Designing a minibinder against nucleoside diphosphate kinase

The target is nucleoside diphosphate kinase from Oleidesulfovibrio alaskensis, an enzyme that transfers phosphate between nucleotides.

Target sequence: MAERTFAIIKPDATRRNLEGPILSVIQQNGLRVVAMKKMRLTREQAEGFYHVHKERPFFASLTDFMTSGPIVAMVLEGDNAVARWRELMGATNPENAAEGTIRRQFAEGLEANSVHGSDAAETAAFEMGYFFNAMEITG

Starting binder, 80 residues: MSKEKALKVAELLFQLFVALIMDYKGEEAFRFFDLGIEVHEKLIRGEASEEDIEALKKLKEEIKDEDIRNGIEKIIKKLQ

In silico complex, binder last:
């Protein structure tokens, strides 16, 4: 069975109408979009998504950023999807992002780095279930 | 190290935390966040020392994730 991961096109990218270009890169690189929805997170939703960081001093900055505009939440499917999506995103710091990655092409800075991807299979399971029920993941 | 340098490194550390917190929810990241928050507080208070640099070097050797390793290395270089 192909692996699944959770992905977000972040507010800094949606503000710049980069949904299309980013989806193109995803689909050209062996990842299938098996669920997708555009939404605006409430603060409570962002706080729940990042609950593991709740006690850290930078938590408010994180939730402020992720509620600053619409996002596109997605489930991606492919061989080794968790690792492959993270590779395709590029390094967290765009200065270190490799050629051909989304962050090399589109990121504006450390925080405004266009996309999110689950960092492990366990977090992918949580994040997919946080945003999508089974009926919304269509394959 | 000077107060000016310490505050510049604290700012870099803050920027790295915000970015990495968005990308990471696993134990390697938590190890960096815990040590990094301690170092950040020491930098703000003017209490950072060579012990903090050595702790960061030791952590870097234990971390496998390249993004986190690069972040740690950048902080080490700015502290030196």
């Amino acid at each position: 069975m192909a692996e699944r991961t959770f992905a977000i096109i972040k507010p800094d990218a949606t503000r710049r109408n980069l949904e299309g270009p980013i989806l193109s890169v995803i689909q050209q690189n062996g990842l299938r979009v098996v669920a997708m929805k555009k939404m605006r997170l409430t603060r409570e939703q962002a706080e729940g998504f990042y609950h593991v960081h709740k006690e850290r001093p930078f938590f408010a900055s994180l939730t402020d950023f992720m509620t600053s505009g619409p996002i596109v939440a997605m489930v991606l499917e492919g061989d080794n999807a968790v690792a492959r999506w993270r590779e395709l995103m590029g390094a967290t710091n765009p200065e270190n992002a490799a050629e051909g990655t989304i962050r090399r092409q589109f990121a504006e800075g450390l925080e405004a780095n266009s996309v999110h991807g689950s960092d492990a299979a366990e977090t992918a399971a949580f994040e997919m279930g946080y945003f999508f029920n089974a009926m919304e993941i269509t394959g | 190290m000077s107060k000016e340098k310490a505050l510049k490194v604290a700012e870099l550390l803050f920027q790295l935390f915000v970015a990495l917190i968005m990308d990471y929810k696993g134990e390697e990241a938590f190890r960096f966040f815990d040590l990094g928050i301690e170092v950040h507080e020491k930098l703000i208070r003017g209490e950072a020392s060579e012990e903090d640099i050595e702790a960061l070097k030791k952590l870097k050797e234990e971390i496998k994730d390249e993004d986190i390793r690069n972040g740690i290395e950048k902080i080490i270089k700015k502290l030196q």

The site includes a nonpolar patch (target F58, L62, F65), basic and polar groups (target K10, H53, R56, R86, R103, H116), and loops around target T92 and L110. The binder meets it with helices 1, 2 and 4 and the loop after helix 1.

All structures and binding effects here are computed predictions, not laboratory measurements. Each step changes the parent sequence, the best binder so far, which stays in place unless a change is kept.

Step 1. Problem: Binder F14 rests on target F58, and binder D67 hydrogen-bonds to target T92. What does F14S/D67Y do? Solution: Predicted binding is reduced. The binder cannot be placed reliably, so contacts cannot explain the loss or assign it to either change.

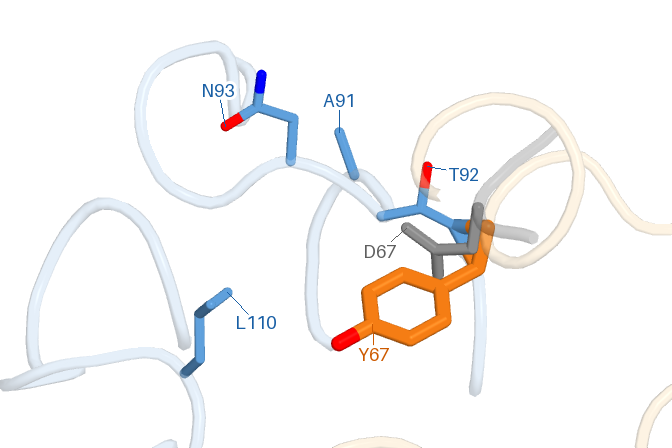
D67Y near target A91, T92 and N93, with the old side chain gray, the new one orange and target residues blue. Here and below, any dashes link polar atoms that lie close in one sampled model; only those that persist from model to model count as bonds in the text.

Step 2. Problem: In helix 2, F30 touches target V52, H53 and R56, while binder D34 forms a salt bridge with that arginine. How does F30L/D34Q fare? Solution: It underperforms in silico. Leucine only grazes those residues and glutamine finds no lasting partner, so lost packing, lost charge pairing or both may be responsible.

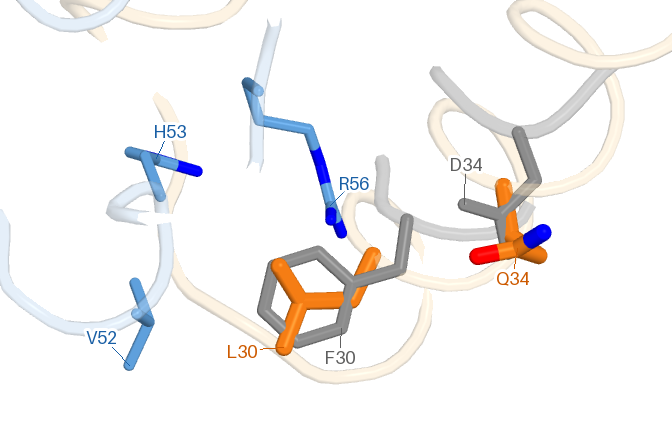
F30L/D34Q beside target V52, H53 and R56.

Step 3. Problem: M22, late in helix 1, lies against target L62, F65 and E111. What follows from M22Y? Solution: Computed binding goes down. Tyrosine also reaches target K10 and M66, but binder V18, D23 and F30 lose contacts, suggesting that the rigid ring unsettles the surrounding fit.

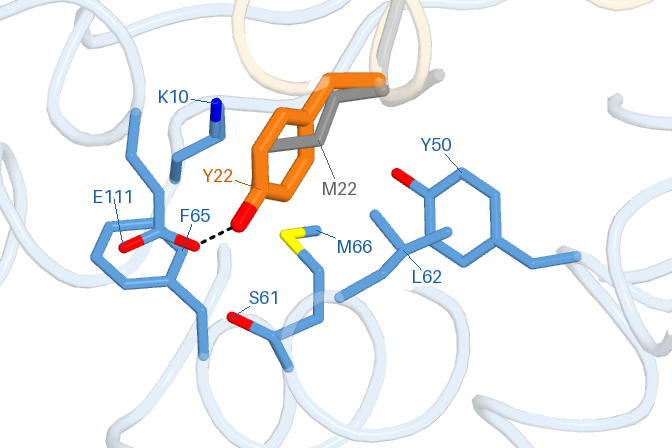
M22Y among target K10, L62, F65 and M66.

Step 4. Problem: What if M22K puts lysine against the same target residues, L62, F65 and E111? Solution: Predicted affinity decreases sharply. No reliable arrangement emerges to explain why, though a positive charge may be costly between nonpolar residues and target K10.

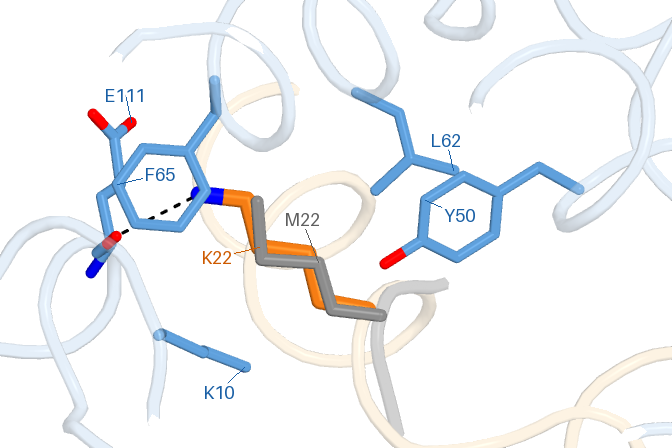
M22K with target K10, L62, F65 and E111.

Step 5. Problem: L16 in helix 1 touches target L110, and K74 in helix 4 pairs with target E95. What does L16Y/K74D bring? Solution: Predicted binding is greatly improved, and both changes are kept. Tyrosine retains target L110 and hydrogen-bonds to N93, while aspartate bonds to target N93 and N96. These amides probably welcome polar partners, although neither change can be credited alone.

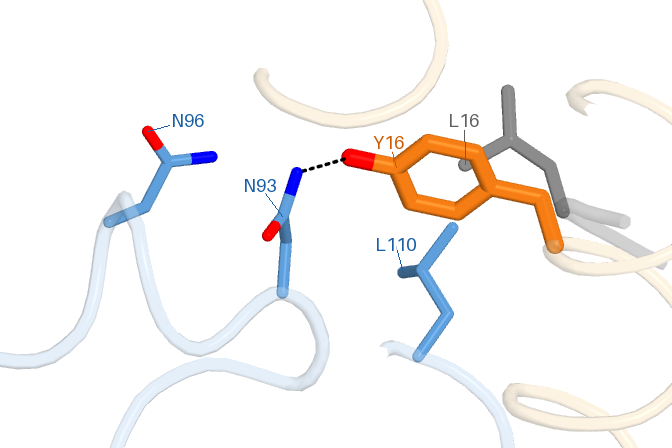
L16Y beside target N93, N96 and L110.

Step 6. Problem: D23, ending helix 1, forms a salt bridge with target R103 and hydrogen bonds with R86 and H116. How does D23N compare? Solution: It is computed to be unfavorable. Asparagine hydrogen-bonds to target R103 and H116, but a neutral amide probably cannot replace the charge attraction.

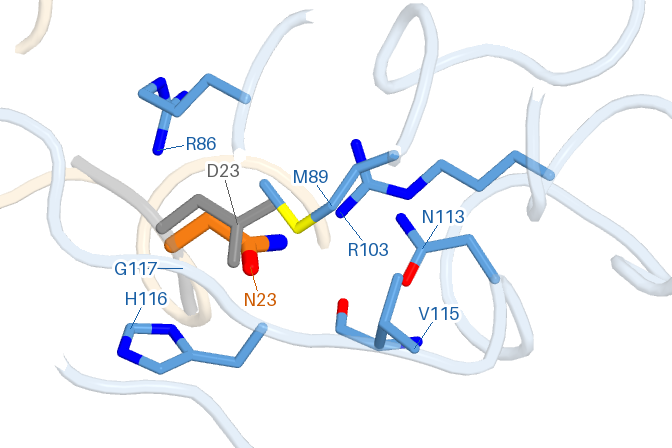
D23N among target R86, R103 and H116.

Step 7. Problem: What happens when D23Y gives that partner of target R103 an aromatic ring? Solution: Computed binding goes down steeply. Tyrosine merely leans on target H116, and the loss of aspartate's salt bridge and hydrogen bonds is the likely cause.

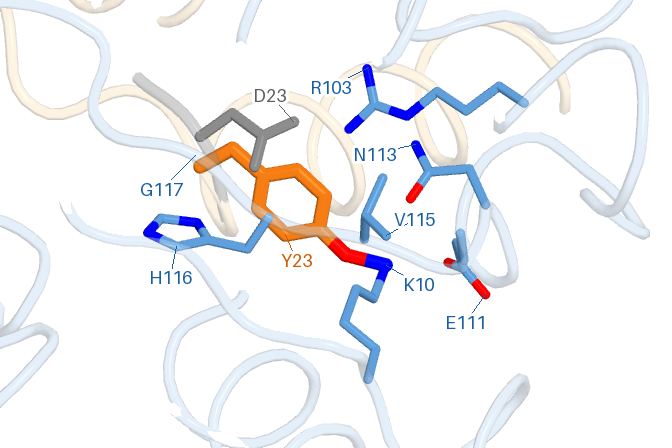
D23Y near target K10, R103 and H116.

Step 8. Problem: Binder A19 touches target L110, while K25 in the binder's loop bonds to the target's F49 backbone and pairs with E127. What comes of A19L/K25L? Solution: Predicted binding is strongly reduced. L19 additionally reaches target N113, and L25 rests on target H53 and T123 without lysine's side-chain bonds. Crowding at 19 or lost polarity at 25 could each contribute.

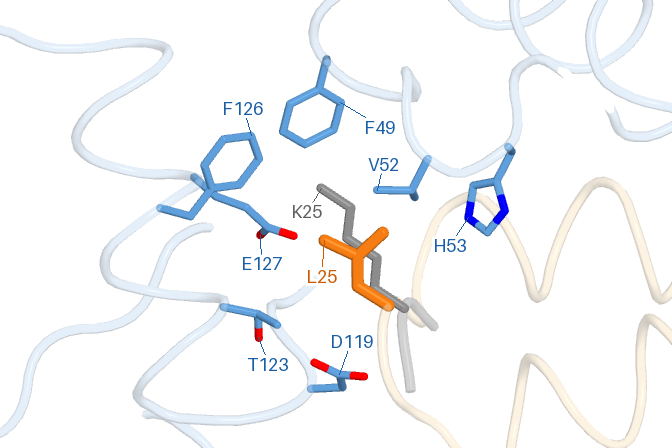
K25L with target F49, H53, T123 and E127.

Step 9. Problem: What does A19N do alone, where helix 1 meets target L110? Solution: Predicted affinity decreases. Asparagine picks up target E111 as binder V18 loses it, which suggests little room for a larger side chain.

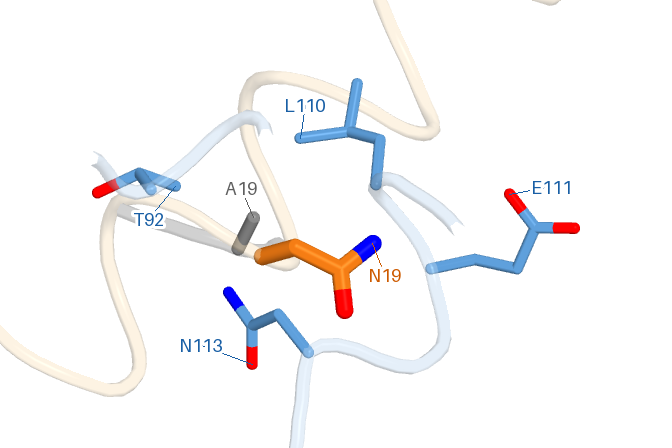
A19N beside target L110 and E111.

Step 10. Problem: Binder M22 now contacts target K10, L62 and F65, and binder F30 contacts target H53. How does M22Q/F30I perform? Solution: Predicted binding is essentially unchanged, so the parent sequence stays. Glutamine preserves the packing and hydrogen-bonds to target K10 and the E111 backbone, while isoleucine meets target R56. Slender, neutral glutamine may substitute for methionine, or the changes may offset each other.

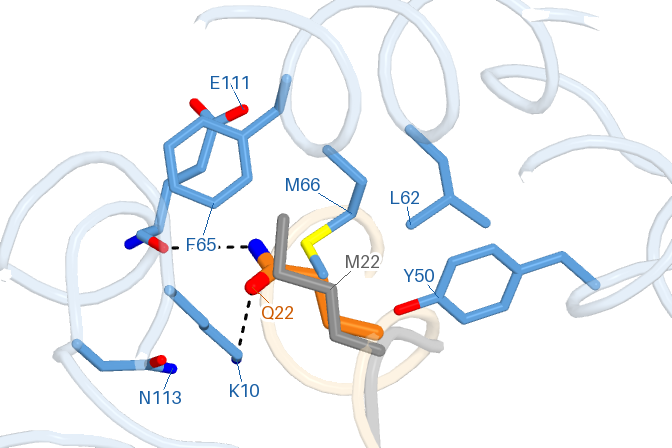
M22Q among target K10, L62, F65 and E111.

Step 11. Problem: N70 in helix 4 only brushes target N96. What is the effect of N70E? Solution: It outperforms the parent sequence in silico and is carried forward. Glutamate just skims target A91 and N96, so its own contacts do not explain the gain. Elsewhere, binder M22 and D23 add packing against target E111 and H116, respectively.

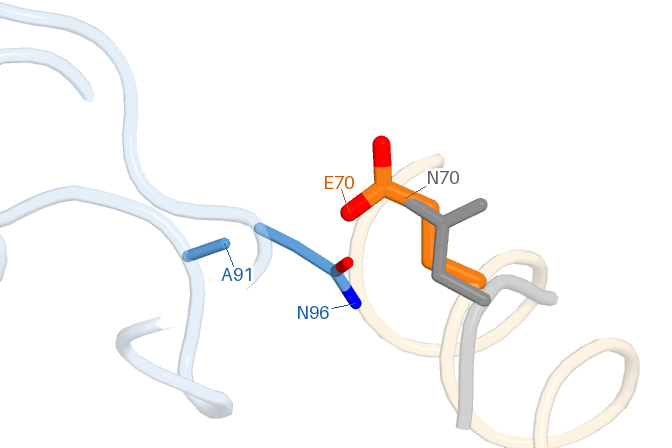
N70E near target A91 and N96.

Step 12. Problem: Y24 in the binder's loop lies against target R86 and hydrogen-bonds to it. What does Y24Q do? Solution: Computed binding goes down. The backbone bond to target H53 survives, but contact with R86 disappears. The broad ring probably supports arginine better than glutamine can.

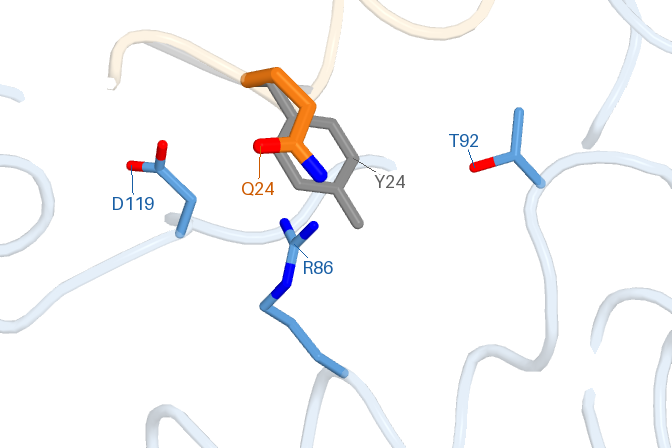
Y24Q with target R86, T92 and D119.

Step 13. Problem: Binder A19 sits on target L110, and binder D74 bonds to target N93 and N96. Where does A19S/D74F lead? Solution: Predicted affinity decreases greatly. Serine adds a bond to the target's L110 backbone, but phenylalanine has no stable partner, and binder Y16 loses its bond to target N93. Disruption of that polar network is a plausible cause, though serine's share is unknown.

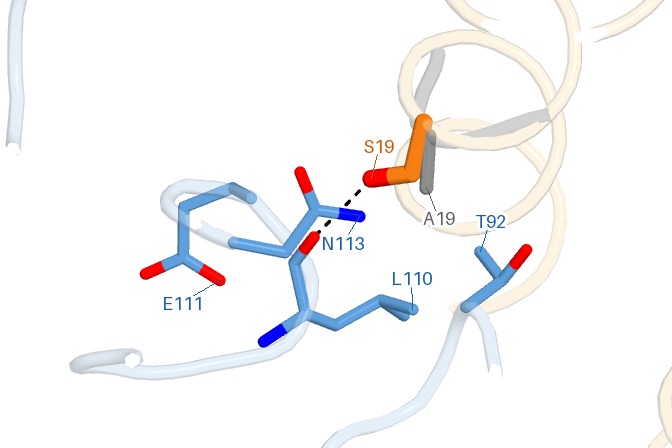
A19S beside target L110, E111 and N113.

Step 14. Problem: Binder M22 nestles against target L62 and F65, and binder D34 pairs with target R56. What about M22F/D34L? Solution: The pair is computed to be highly unfavorable. Phenylalanine reaches target M66 but loses the backbone bond to Y50, and leucine gives up the salt bridge. Ring bulk and lost charge may both matter.

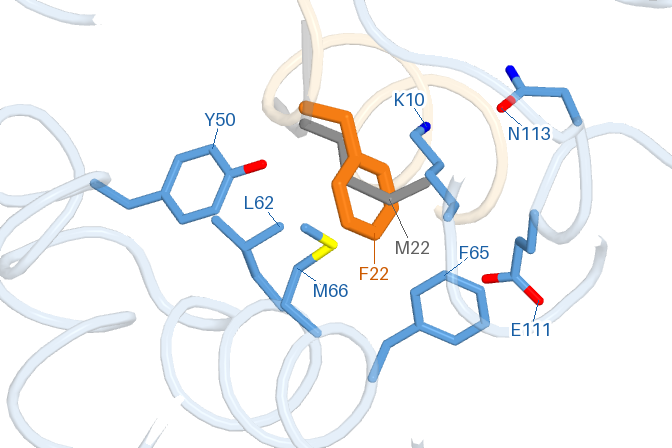
M22F among target Y50, L62, F65 and M66.

Step 15. Problem: With binder F14 on target F58 and binder D34 bridging to target R56, how does F14L/D34E fare? Solution: Predicted binding is about the same, and neither change is kept. Leucine still covers target F58, while glutamate holds no steady contact. The salt bridge therefore seems dispensable, at least in this combination.

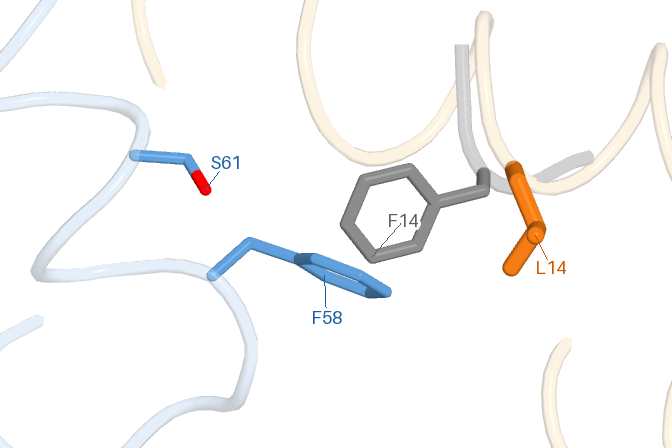
F14L near target F58 and S61.

Step 16. Problem: Binder M22 touches target K10, L62, F65 and E111, while D67 in helix 4 bonds to target T92. What results from M22Q/D67E? Solution: Computed binding is roughly level, leaving the parent sequence in place. Glutamine again bonds to target K10 and the E111 backbone, and glutamate keeps the bonds to target T92. Both appear to preserve the original roles.

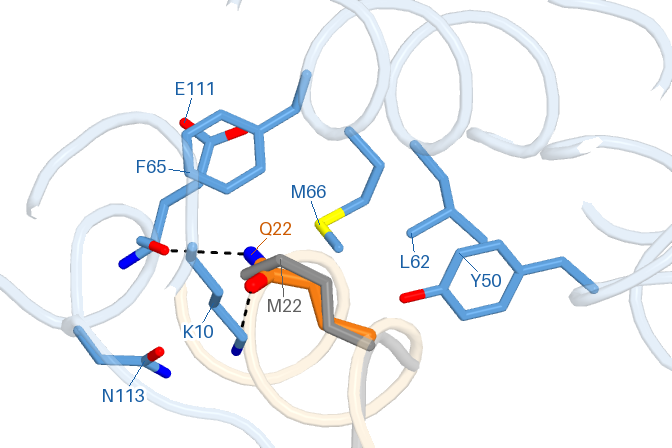
M22Q with target K10, Y50, L62 and E111.

Step 17. Problem: Binder D23 now forms salt bridges with target K10 and R103. What happens with D23P? Solution: It underperforms in silico by a wide margin. The binder shifts position, bringing proline against target F49, F126 and E127. Proline has no charge and constrains the backbone, so it probably removes an anchor.

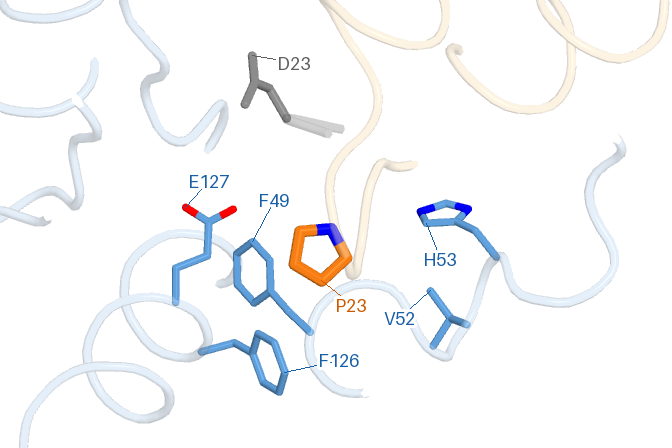
D23P near target F49, F126 and E127, with the old binder laid onto the new pose.

Step 18. Problem: I21 in helix 1 contacts target H53, R56, F58 and L62. How does I21G compare? Solution: Predicted affinity increases, and the change is kept. Glycine retains only the backbone bond to target H53, while binder F14 gains target S61 and binder V18 gains target L62. Removing bulk may let the helix settle more comfortably.

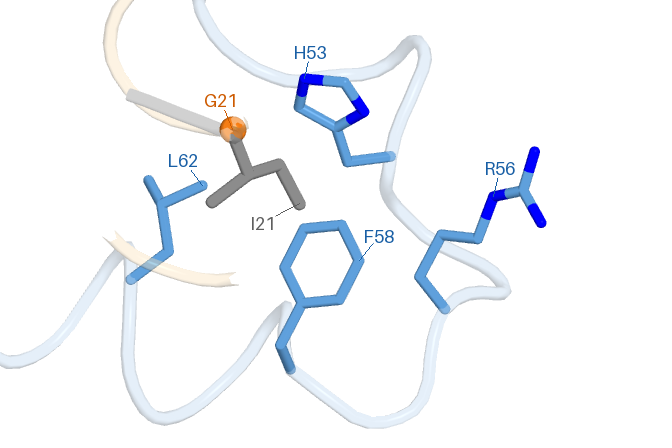
I21G among target H53, R56, F58 and L62.

Step 19. Problem: Binder Q15 touches target L110 and E111, and binder Y16 hydrogen-bonds to target N93. What does Q15E/Y16L do? Solution: Predicted binding is effectively unchanged, and the parent sequence stands. Glutamate keeps glutamine's contacts, while leucine holds target L110 but releases N93. The tyrosine's bond may be optional, unless the other change compensates.

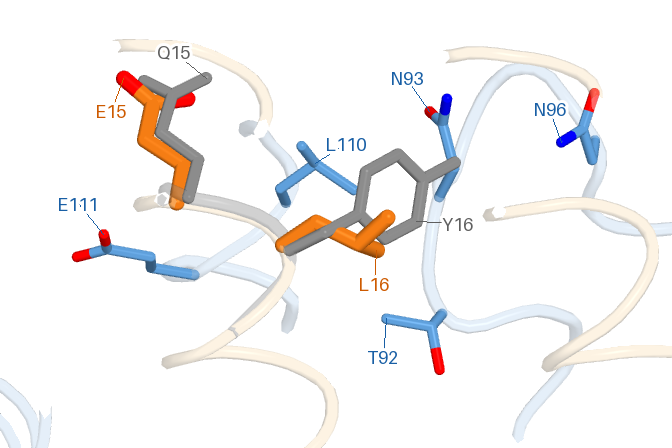
Q15E/Y16L beside target N93, L110 and E111.

The best design comes from step 18 and carries L16Y/I21G/N70E/K74D. It far outperforms the start in silico, and its interface is predicted with confidence.

Final sequence: MSKEKALKVAELLFQYFVALGMDYKGEEAFRFFDLGIEVHEKLIRGEASEEDIEALKKLKEEIKDEDIREGIEDIIKKLQ

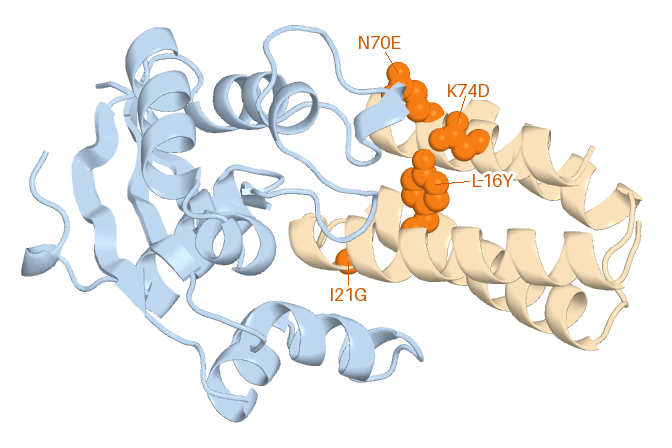
The final complex, with the target pale blue, the binder pale orange and side chains that differ from the start as orange spheres.

The predictions favor an interface centered on the end of binder helix 1 and the following loop. Position 23 calls for aspartate, facing target K10 and R103. Position 22 suits a flexible, uncharged side chain against target L62 and F65: methionine, or glutamine as seen in paired changes. Small residues are preferred nearby, alanine at 19 and glycine at 21. Tyrosine at 24 serves target R86, and lysine at 25 probably helps through target E127.

Farther out, the predictions favor a nonpolar residue at 14 against target F58, and an acidic helix 4: aspartate or glutamate at 67, glutamate at 70, and aspartate at 74, which joins binder Y16 in engaging target N93. The evidence for 14, 16, 25, 67 and 74 comes only from paired changes. The computed results argue against replacing binder D23, putting a ring or positive charge at 22, enlarging 19, or giving up the contacts of 30 and 34 together.